Researcher: This site on the molybdopterin synthase sulfur carrier subunit from Simkania mixes acidic side chains, exposed strand backbone and hydrophobic patches. How can an antibody Fv satisfy the polar groups while covering the greasy ones?

The target sequence is MIKQIHIIYYALLRQERGVPEETVEFEKNTVRELFNMLKALHSFRLSESQIKVAVNSKVATWDTLLSEGDSVIFIPPVAGG

The starting Fv is VH: EVQLQQSGAELVKAGASVKLSCPASGLDIILLAIHWVKQRPEQGLEWIGRILVNMGSTKFDPKFQGKATITADTSSNTAYLQLSSLTSEDTAVYYCARRKKGGLAYWGQGTTLTVSS VL: DIQMTQSSSSFSVSLGDRVTITCKATEDVKKYVAWYQQKPGSAPRLLISGASNLNTGVPSRFSGSGSGKDYTLSITSLQTEDVATYYCQQIKSSPLTFGGGTKLEIK

Predicted structure:
Amino acid sequence: MIKQIHIIYYALLRQERGVPEETVEFEKNTVRELFNMLKALHSFRLSESQIKVAVNSKVATWDTLLSEGDSVIFIPPVAGG
Amino acid sequence: EVQLQQSGAELVKAGASVKLSCPASGLDIILLAIHWVKQRPEQGLEWIGRILVNMGSTKFDPKFQGKATITADTSSNTAYLQLSSLTSEDTAVYYCARRKKGGLAYWGQGTTLTVSS
Amino acid sequence: DIQMTQSSSSFSVSLGDRVTITCKATEDVKKYVAWYQQKPGSAPRLLISGASNLNTGVPSRFSGSGSGKDYTLSITSLQTEDVATYYCQQIKSSPLTFGGGTKLEIK
């Protein structure tokens, strides 16, 4: 099933994407799979080992399963460039 | 604002093919799926299928397999519905639409296709 | 494939009526149901998603309910602008099938 996921970007990811937030539709399941899709689409340089994630304002892991309407925050290192 | 801009009419001979366009503004079709819906004159709505570009994924109602092809051009932000081997049963209005939170919230105006003998 | 059946193809109604339109699925669709209004010459308009969630800008006289296989759309004080055809749709699994439609006509 396709789900709508709200994405919030900070720091270098926000700079590389060019927008602070957006909505995507996504048919896989995990935060890792979502990030890998976004990384491929937007050529993000950072890897998952450099980024922390939150889902619905709660600390999450890369294996967290996503549901319709979830908000995902990607939190890279503060300074980037 | 999200807008799905379709043309209003096509007249095509039976046996030919047609490619209907759905240019989108206010959304990025690489990120959000575009659905296609058929409505024959004075008939109900039929879901044809959808394309989700970011996943390389298309889905069709089985009764449209071999009849319909759904594609997209990300450079023009346009989805397409191609119909082959046209018959009188293909005479209909064809809508493109986009889902928002559990339903098709944004609809094009529809393209009326008339298939002549 | 999940089929959606609207048992009545039309209702004759009067202004101010309470109208209830039903839709039955061939299997449990877990409230993944949308309702649409369509007037002649226009695209469908989303009224309800998730079986009961009113879409932005839809008047509060519209409501949806149901679970499992059985879903309803209700209009509590019919207005002239509510004369239209109404469709249910399941979005639980492909193909995302519509019901056959229910047309409201003024007596």

Modeller: Every structure and binding outcome here is computed, not measured. Numbering is sequential along each chain; H: and L: mark the heavy and light chains, and unprefixed residues are the target's.

Initially, CDR-H1 lies along the T23–E25 strand, with H:I30 against helical L41. In CDR-H2, H:R50 forms a salt bridge with E27. In CDR-H3, H:R99 pairs with E25 and E68.

Researcher: Does the H:L31M/H:L32F/H:A33S/H:S57P variant show enhanced affinity over the starting design?

Modeller: No, predicted affinity is greatly diminished, and no reliable pose emerges. Originally, H:L31 and H:A33 hydrogen-bond to E25 through their backbones, H:L32 covers T23–E25, and H:S57 bonds to E27. Proline lacks serine's hydroxyl and constrains the loop, which may contribute.

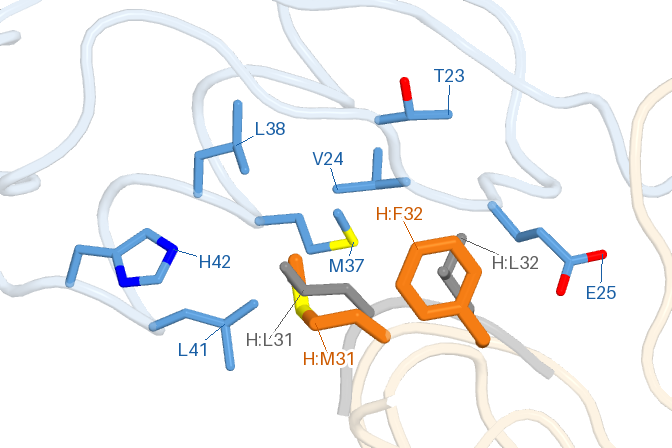
H:L31M and H:L32F near T23, V24 and E25, with old side chains gray, new ones orange and target residues blue. Throughout, dashed lines are the polar contacts of just the one model drawn; some don't hold up in repeat predictions, and the text doesn't count them.

Researcher: If H:L32F/H:G102L/L:V33L/L:N55Q were the only difference from the starting design, would binding remain the same?

Modeller: No, it is predicted to increase greatly, making this the running best. H:F32 keeps T23 and E25 but leaves V24, while H:L102 packs against E68, which glycine only grazed. H:L52 gains E27, H:N54 gains L41, and H:M55 loses F26. Neither light-chain position makes steady contact. Fuller packing plausibly helps, though no replacement is isolated.

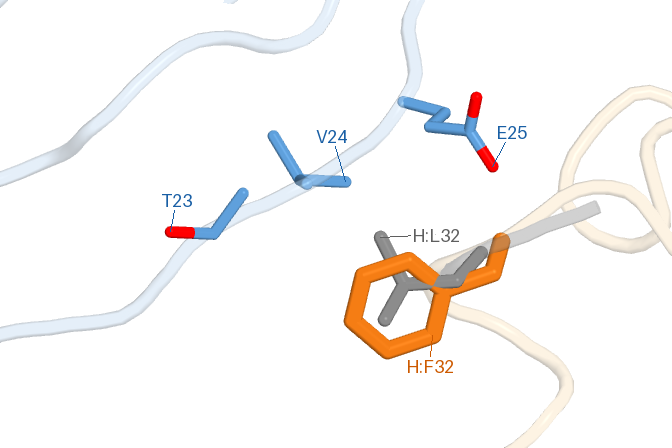
H:L32F beside T23, V24 and E25.

Researcher: What is the expected outcome of H:N54S/H:M55E/H:K101G/L:Y32F relative to the running best?

Modeller: Likely improved, so this becomes the running best. H:S54 keeps L41 but gives up asparagine's contact with M37 and bond to the E25 backbone. H:E55 only brushes E27, K28 and M37, where methionine packed. H:G101 retains the backbone bond to Q4, and L:F32 still rests on M1. These thinner contacts do not explain the gain.

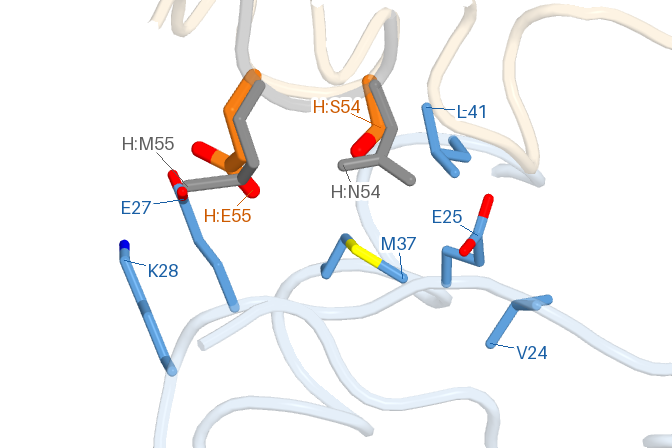
H:N54S and H:M55E near E25, E27, K28, M37 and L41.

Researcher: How would H:S54H/H:E55M/H:K100D/L:K92Y change engagement with the target?

Modeller: It weakens modelled engagement sharply, leaving no trustworthy pose. H:S54 rested on L41, while the other positions had only glancing contacts. Swapping lysine for aspartate near an acidic site could be unfavorable, but the cause is unresolved.

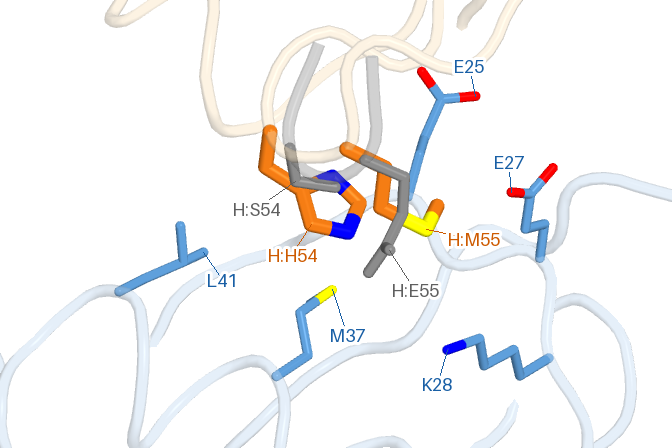
H:S54H and H:E55M overlaid on the earlier pose, near E27, M37 and L41.

Researcher: Does the H:I30D/H:S54G/H:S57L/H:L102P variant lose affinity?

Modeller: Yes, much predicted affinity is lost, and its placement is uncertain. H:I30 and H:S54 both covered L41, a hydrophobic surface poorly suited to aspartate. Leucine cannot reproduce the H:S57 bond to E27, and proline may distort the loop where H:L102 met E68.

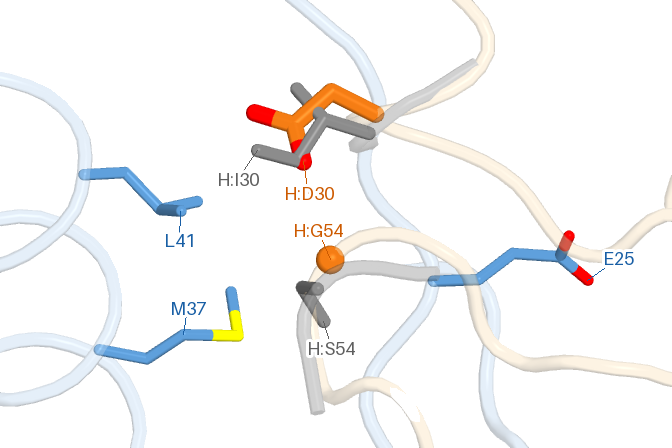
H:S54G and H:I30D overlaid on the earlier pose, near M37 and L41.

Researcher: Does H:A33H/H:L52H/H:E55V/L:I91T enhance affinity over the running best?

Modeller: No, computed affinity falls steeply, without a dependable pose. H:A33 bonded to E25 through its backbone, and H:L52 packed against I2, E25 and E27, so histidine rings may crowd this area. H:E55 and L:I91 were peripheral.

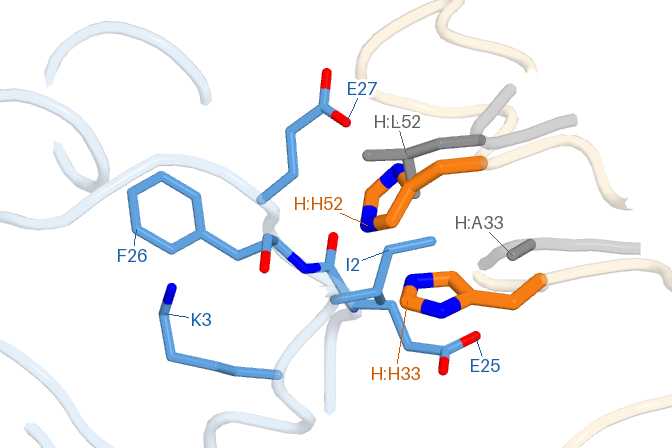
H:L52H and H:A33H overlaid on the earlier pose, near I2, E25 and E27.

Researcher: With H:E55D/H:S57N/H:K100S/L:K92I as the only difference, would binding remain the same?

Modeller: No, it is predicted to decrease greatly, and the pose is unresolved. Only H:S57 made a firm contact, its bond to E27. Asparagine can donate hydrogen bonds too, but its reach differs. Removing the lysines may also reduce attraction to the acidic site.

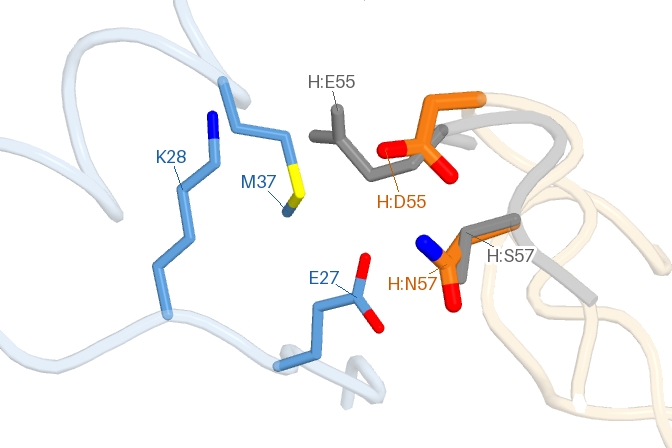
H:E55D and H:S57N overlaid on the earlier pose, near E27, K28 and M37.

Researcher: What outcome is expected for H:L52M/H:R99L/H:L102I/L:F32Y?

Modeller: Likely severely impaired, with no convincing pose. H:R99 bridged E25 and E68, bonded to the I2 backbone and engaged Q4. Leucine cannot form those salt bridges, making it the natural suspect. The other replacements are milder, though they alter residues that packed against I2, E68 and M1.

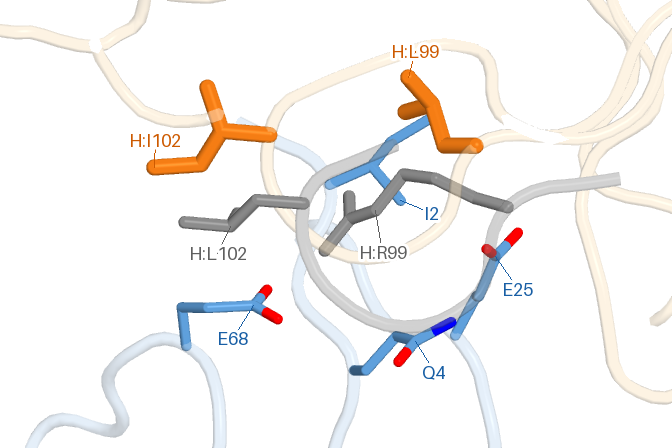
H:R99L and H:L102I near I2, Q4, E25 and E68.

Researcher: How would H:I30A/H:R98P/L:F32L/L:I91D change engagement?

Modeller: It greatly weakens predicted engagement, and the Fv sits differently. H:A30 has no steady contact where isoleucine covered L41, nor does H:P98 where arginine grazed Q4. L:L32 meets the target's H6 instead of M1, and L:D91 hydrogen-bonds to Q4, where isoleucine only brushed M1. These new contacts apparently cannot compensate for the original arrangement.

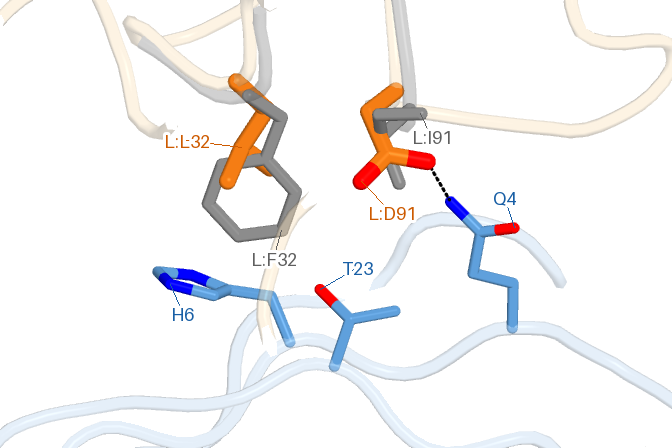
L:I91D and L:F32L near target Q4 and H6, with the old binder laid onto the new pose.

Researcher: Does the H:L31K/H:A33R/H:K100V/L:K92Y variant lose affinity?

Modeller: Yes, the predicted loss is large, with no reliable placement. H:L31 covered V24 and, like H:A33, bonded to E25 through its backbone. Long cationic side chains may fit poorly along this strand despite the nearby acid. The replaced lysines only skimmed Q4 and M1.

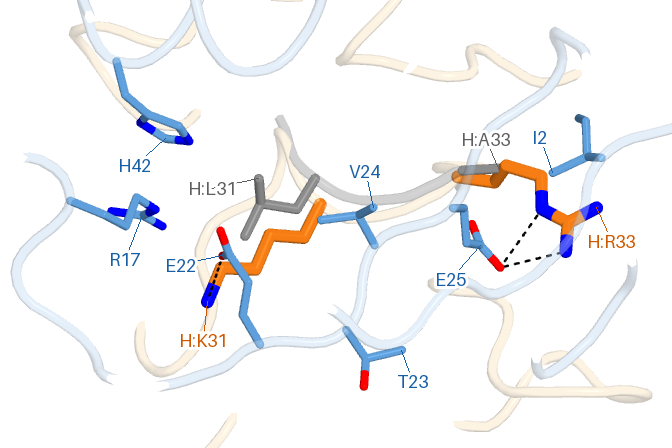
H:L31K and H:A33R near R17, V24, E25 and target H42.

Researcher: Does H:L31H/H:A33S/H:S57A/H:G101Y show enhanced affinity?

Modeller: No, modelled affinity is greatly diminished. H:H31 keeps leucine's contacts and adds hydrogen bonds to the target's R17 and H42, H:S33 adds one to E25, and H:Y101 adds packing against Q4. However, H:A57 cannot bond to E27, H:S54 leaves L41, and H:R99 loses its backbone bond and packing with Q4. Those losses may outweigh the additions.

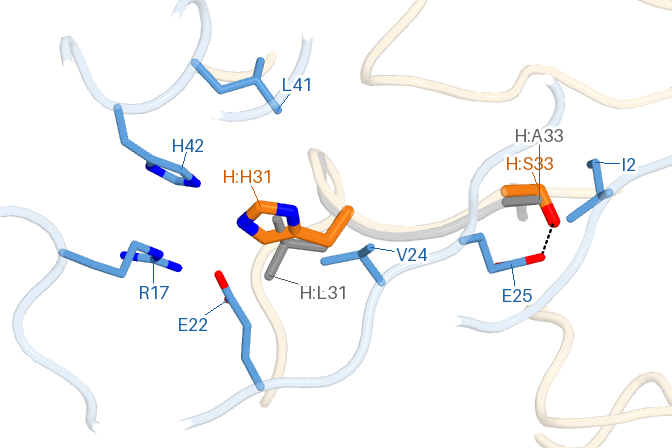
H:L31H and H:A33S near R17, V24, E25 and target H42.

Researcher: Would binding remain the same with only H:I30L/H:S54H/H:K100D/L:N53T changed?

Modeller: No, it is predicted to decrease. H:L30 still covers L41, and H:H54 keeps L41 while adding M37 and a bond to the E25 backbone. Position H:100 still grazes Q4, and L:53 remains without steady contact. The contacts do not explain the decline, though charge reversal might. H:S54H/H:K100D appeared earlier without a settled pose, so that pair alone need not prevent one.

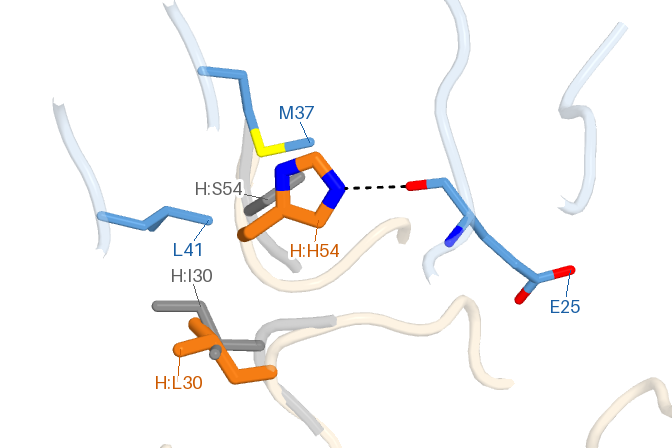
H:S54H and H:I30L near E25, M37 and L41.

Researcher: What is the expected outcome of H:F32K/H:L52Y/H:S57K/H:G101L?

Modeller: Likely much impaired, and the pose is doubtful. Lysines replace both the ring against T23 and E25 and the hydroxyl bonded to E27. Larger side chains may also crowd I2 at H:52 and Q4 at H:101. Adding positive charge seems insufficient without a good fit.

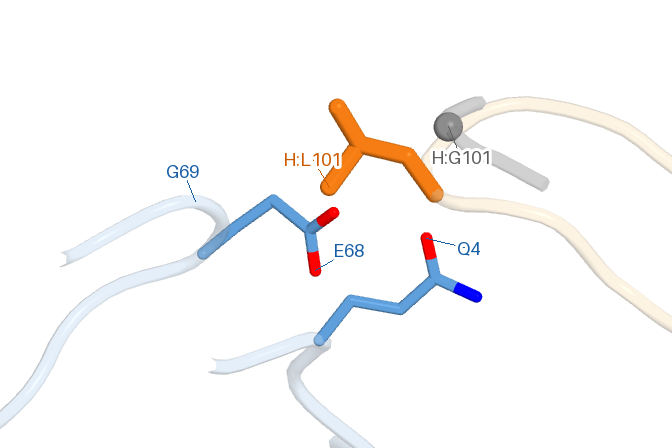
H:G101L overlaid on the earlier pose, near Q4 and E68.

Researcher: How would H:L31S/H:R50K/H:L102Y/L:K92S change engagement?

Modeller: Predicted engagement weakens sharply, with no credible pose. Serine offers V24 less hydrophobic surface than H:L31 did. Lysine keeps the charge of H:R50 but may not reproduce its fit against I2 and E27. Tyrosine adds bulk beside E68, while L:K92 was marginal.

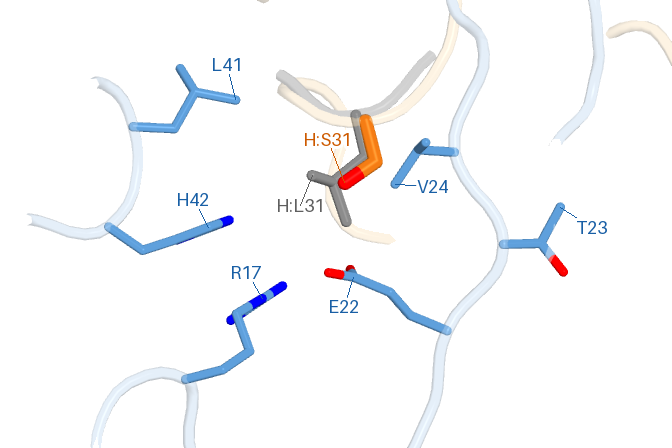
H:L31S near T23, V24 and L41.

Researcher: Does the H:I30A/H:F32E/H:R50A/H:S57N variant lose affinity?

Modeller: Yes, computed affinity drops heavily, and no pose is dependable. Alanines remove the bulk that covered L41 and the charge that paired with E27, whose serine partner also changes. Glutamate at H:32 would probably repel E25, against which phenylalanine packed.

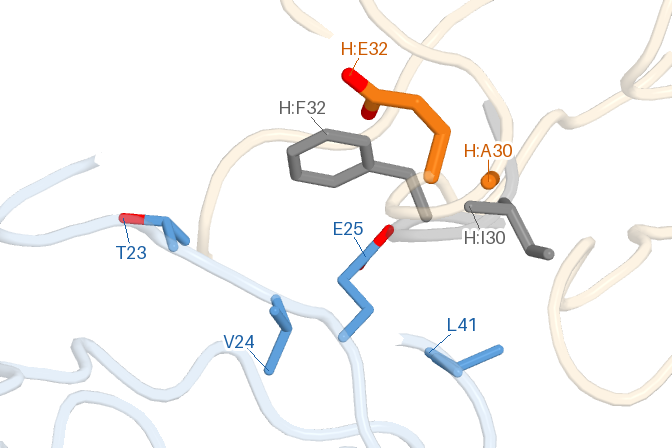
H:F32E and H:I30A overlaid on the earlier pose, near T23, E25 and L41.

Researcher: Does H:S57R/H:R98L/H:R99S/H:K100P enhance affinity?

Modeller: No, it is predicted to be far lower, with the placement uncertain. Serine cannot bridge E25 and E68 as H:R99 did. H:R98 and H:K100 only brushed Q4, but their charges go too, and proline may reshape CDR-H3. Arginine in place of the H:S57 hydroxyl evidently offers no rescue at E27.

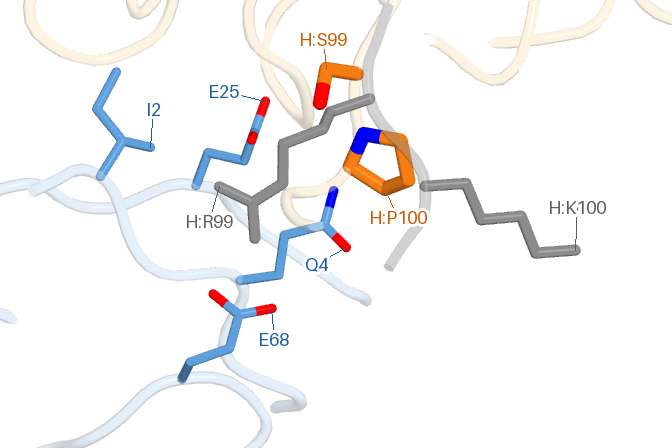
H:R99S and H:K100P overlaid on the earlier pose, near I2, Q4, E25 and E68.

Researcher: Which design is best overall?

Modeller: The one carrying H:L32F/H:N54S/H:M55E/H:K101G/H:G102L and L:Y32F/L:V33L/L:N55Q. It is predicted to bind far better than the start, with a confidently modelled interface.

Its sequence is VH: EVQLQQSGAELVKAGASVKLSCPASGLDIILFAIHWVKQRPEQGLEWIGRILVSEGSTKFDPKFQGKATITADTSSNTAYLQLSSLTSEDTAVYYCARRKGLGLAYWGQGTTLTVSS VL: DIQMTQSSSSFSVSLGDRVTITCKATEDVKKFLAWYQQKPGSAPRLLISGASNLQTGVPSRFSGSGSGKDYTLSITSLQTEDVATYYCQQIKSSPLTFGGGTKLEIK

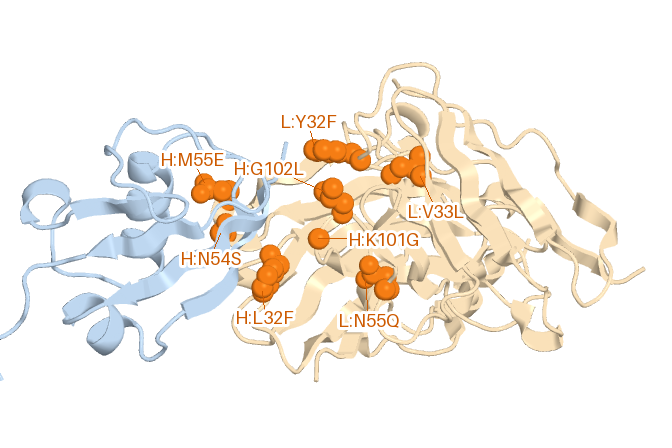
The final complex, with the target pale blue, the binder pale orange and side chains that differ from the start as orange spheres.

Researcher: What does this target want from a binder?

Modeller: The predictions favor arginine at H:50 for E27 and at H:99 for E25 and E68, with serine at H:57 also bonding to E27. Backbone hydrogen bonds tie H:31 and H:33 to E25, and H:99 and H:101 to Q4. Small residues at H:33, H:54 and H:101 appear to suit.

They also favor hydrophobic cover: H:I30 on L41, H:L31 on V24, H:F32 on T23 and E25, H:L52 on I2, H:L102 against E68 and L:F32 on M1.

Because replacements come in groups, individual preferences remain inferences. The predictions argue against removing those arginines or the H:57 hydroxyl, putting charges at the hydrophobic positions, introducing prolines into these loops, or trading established contacts for extra hydrogen bonds.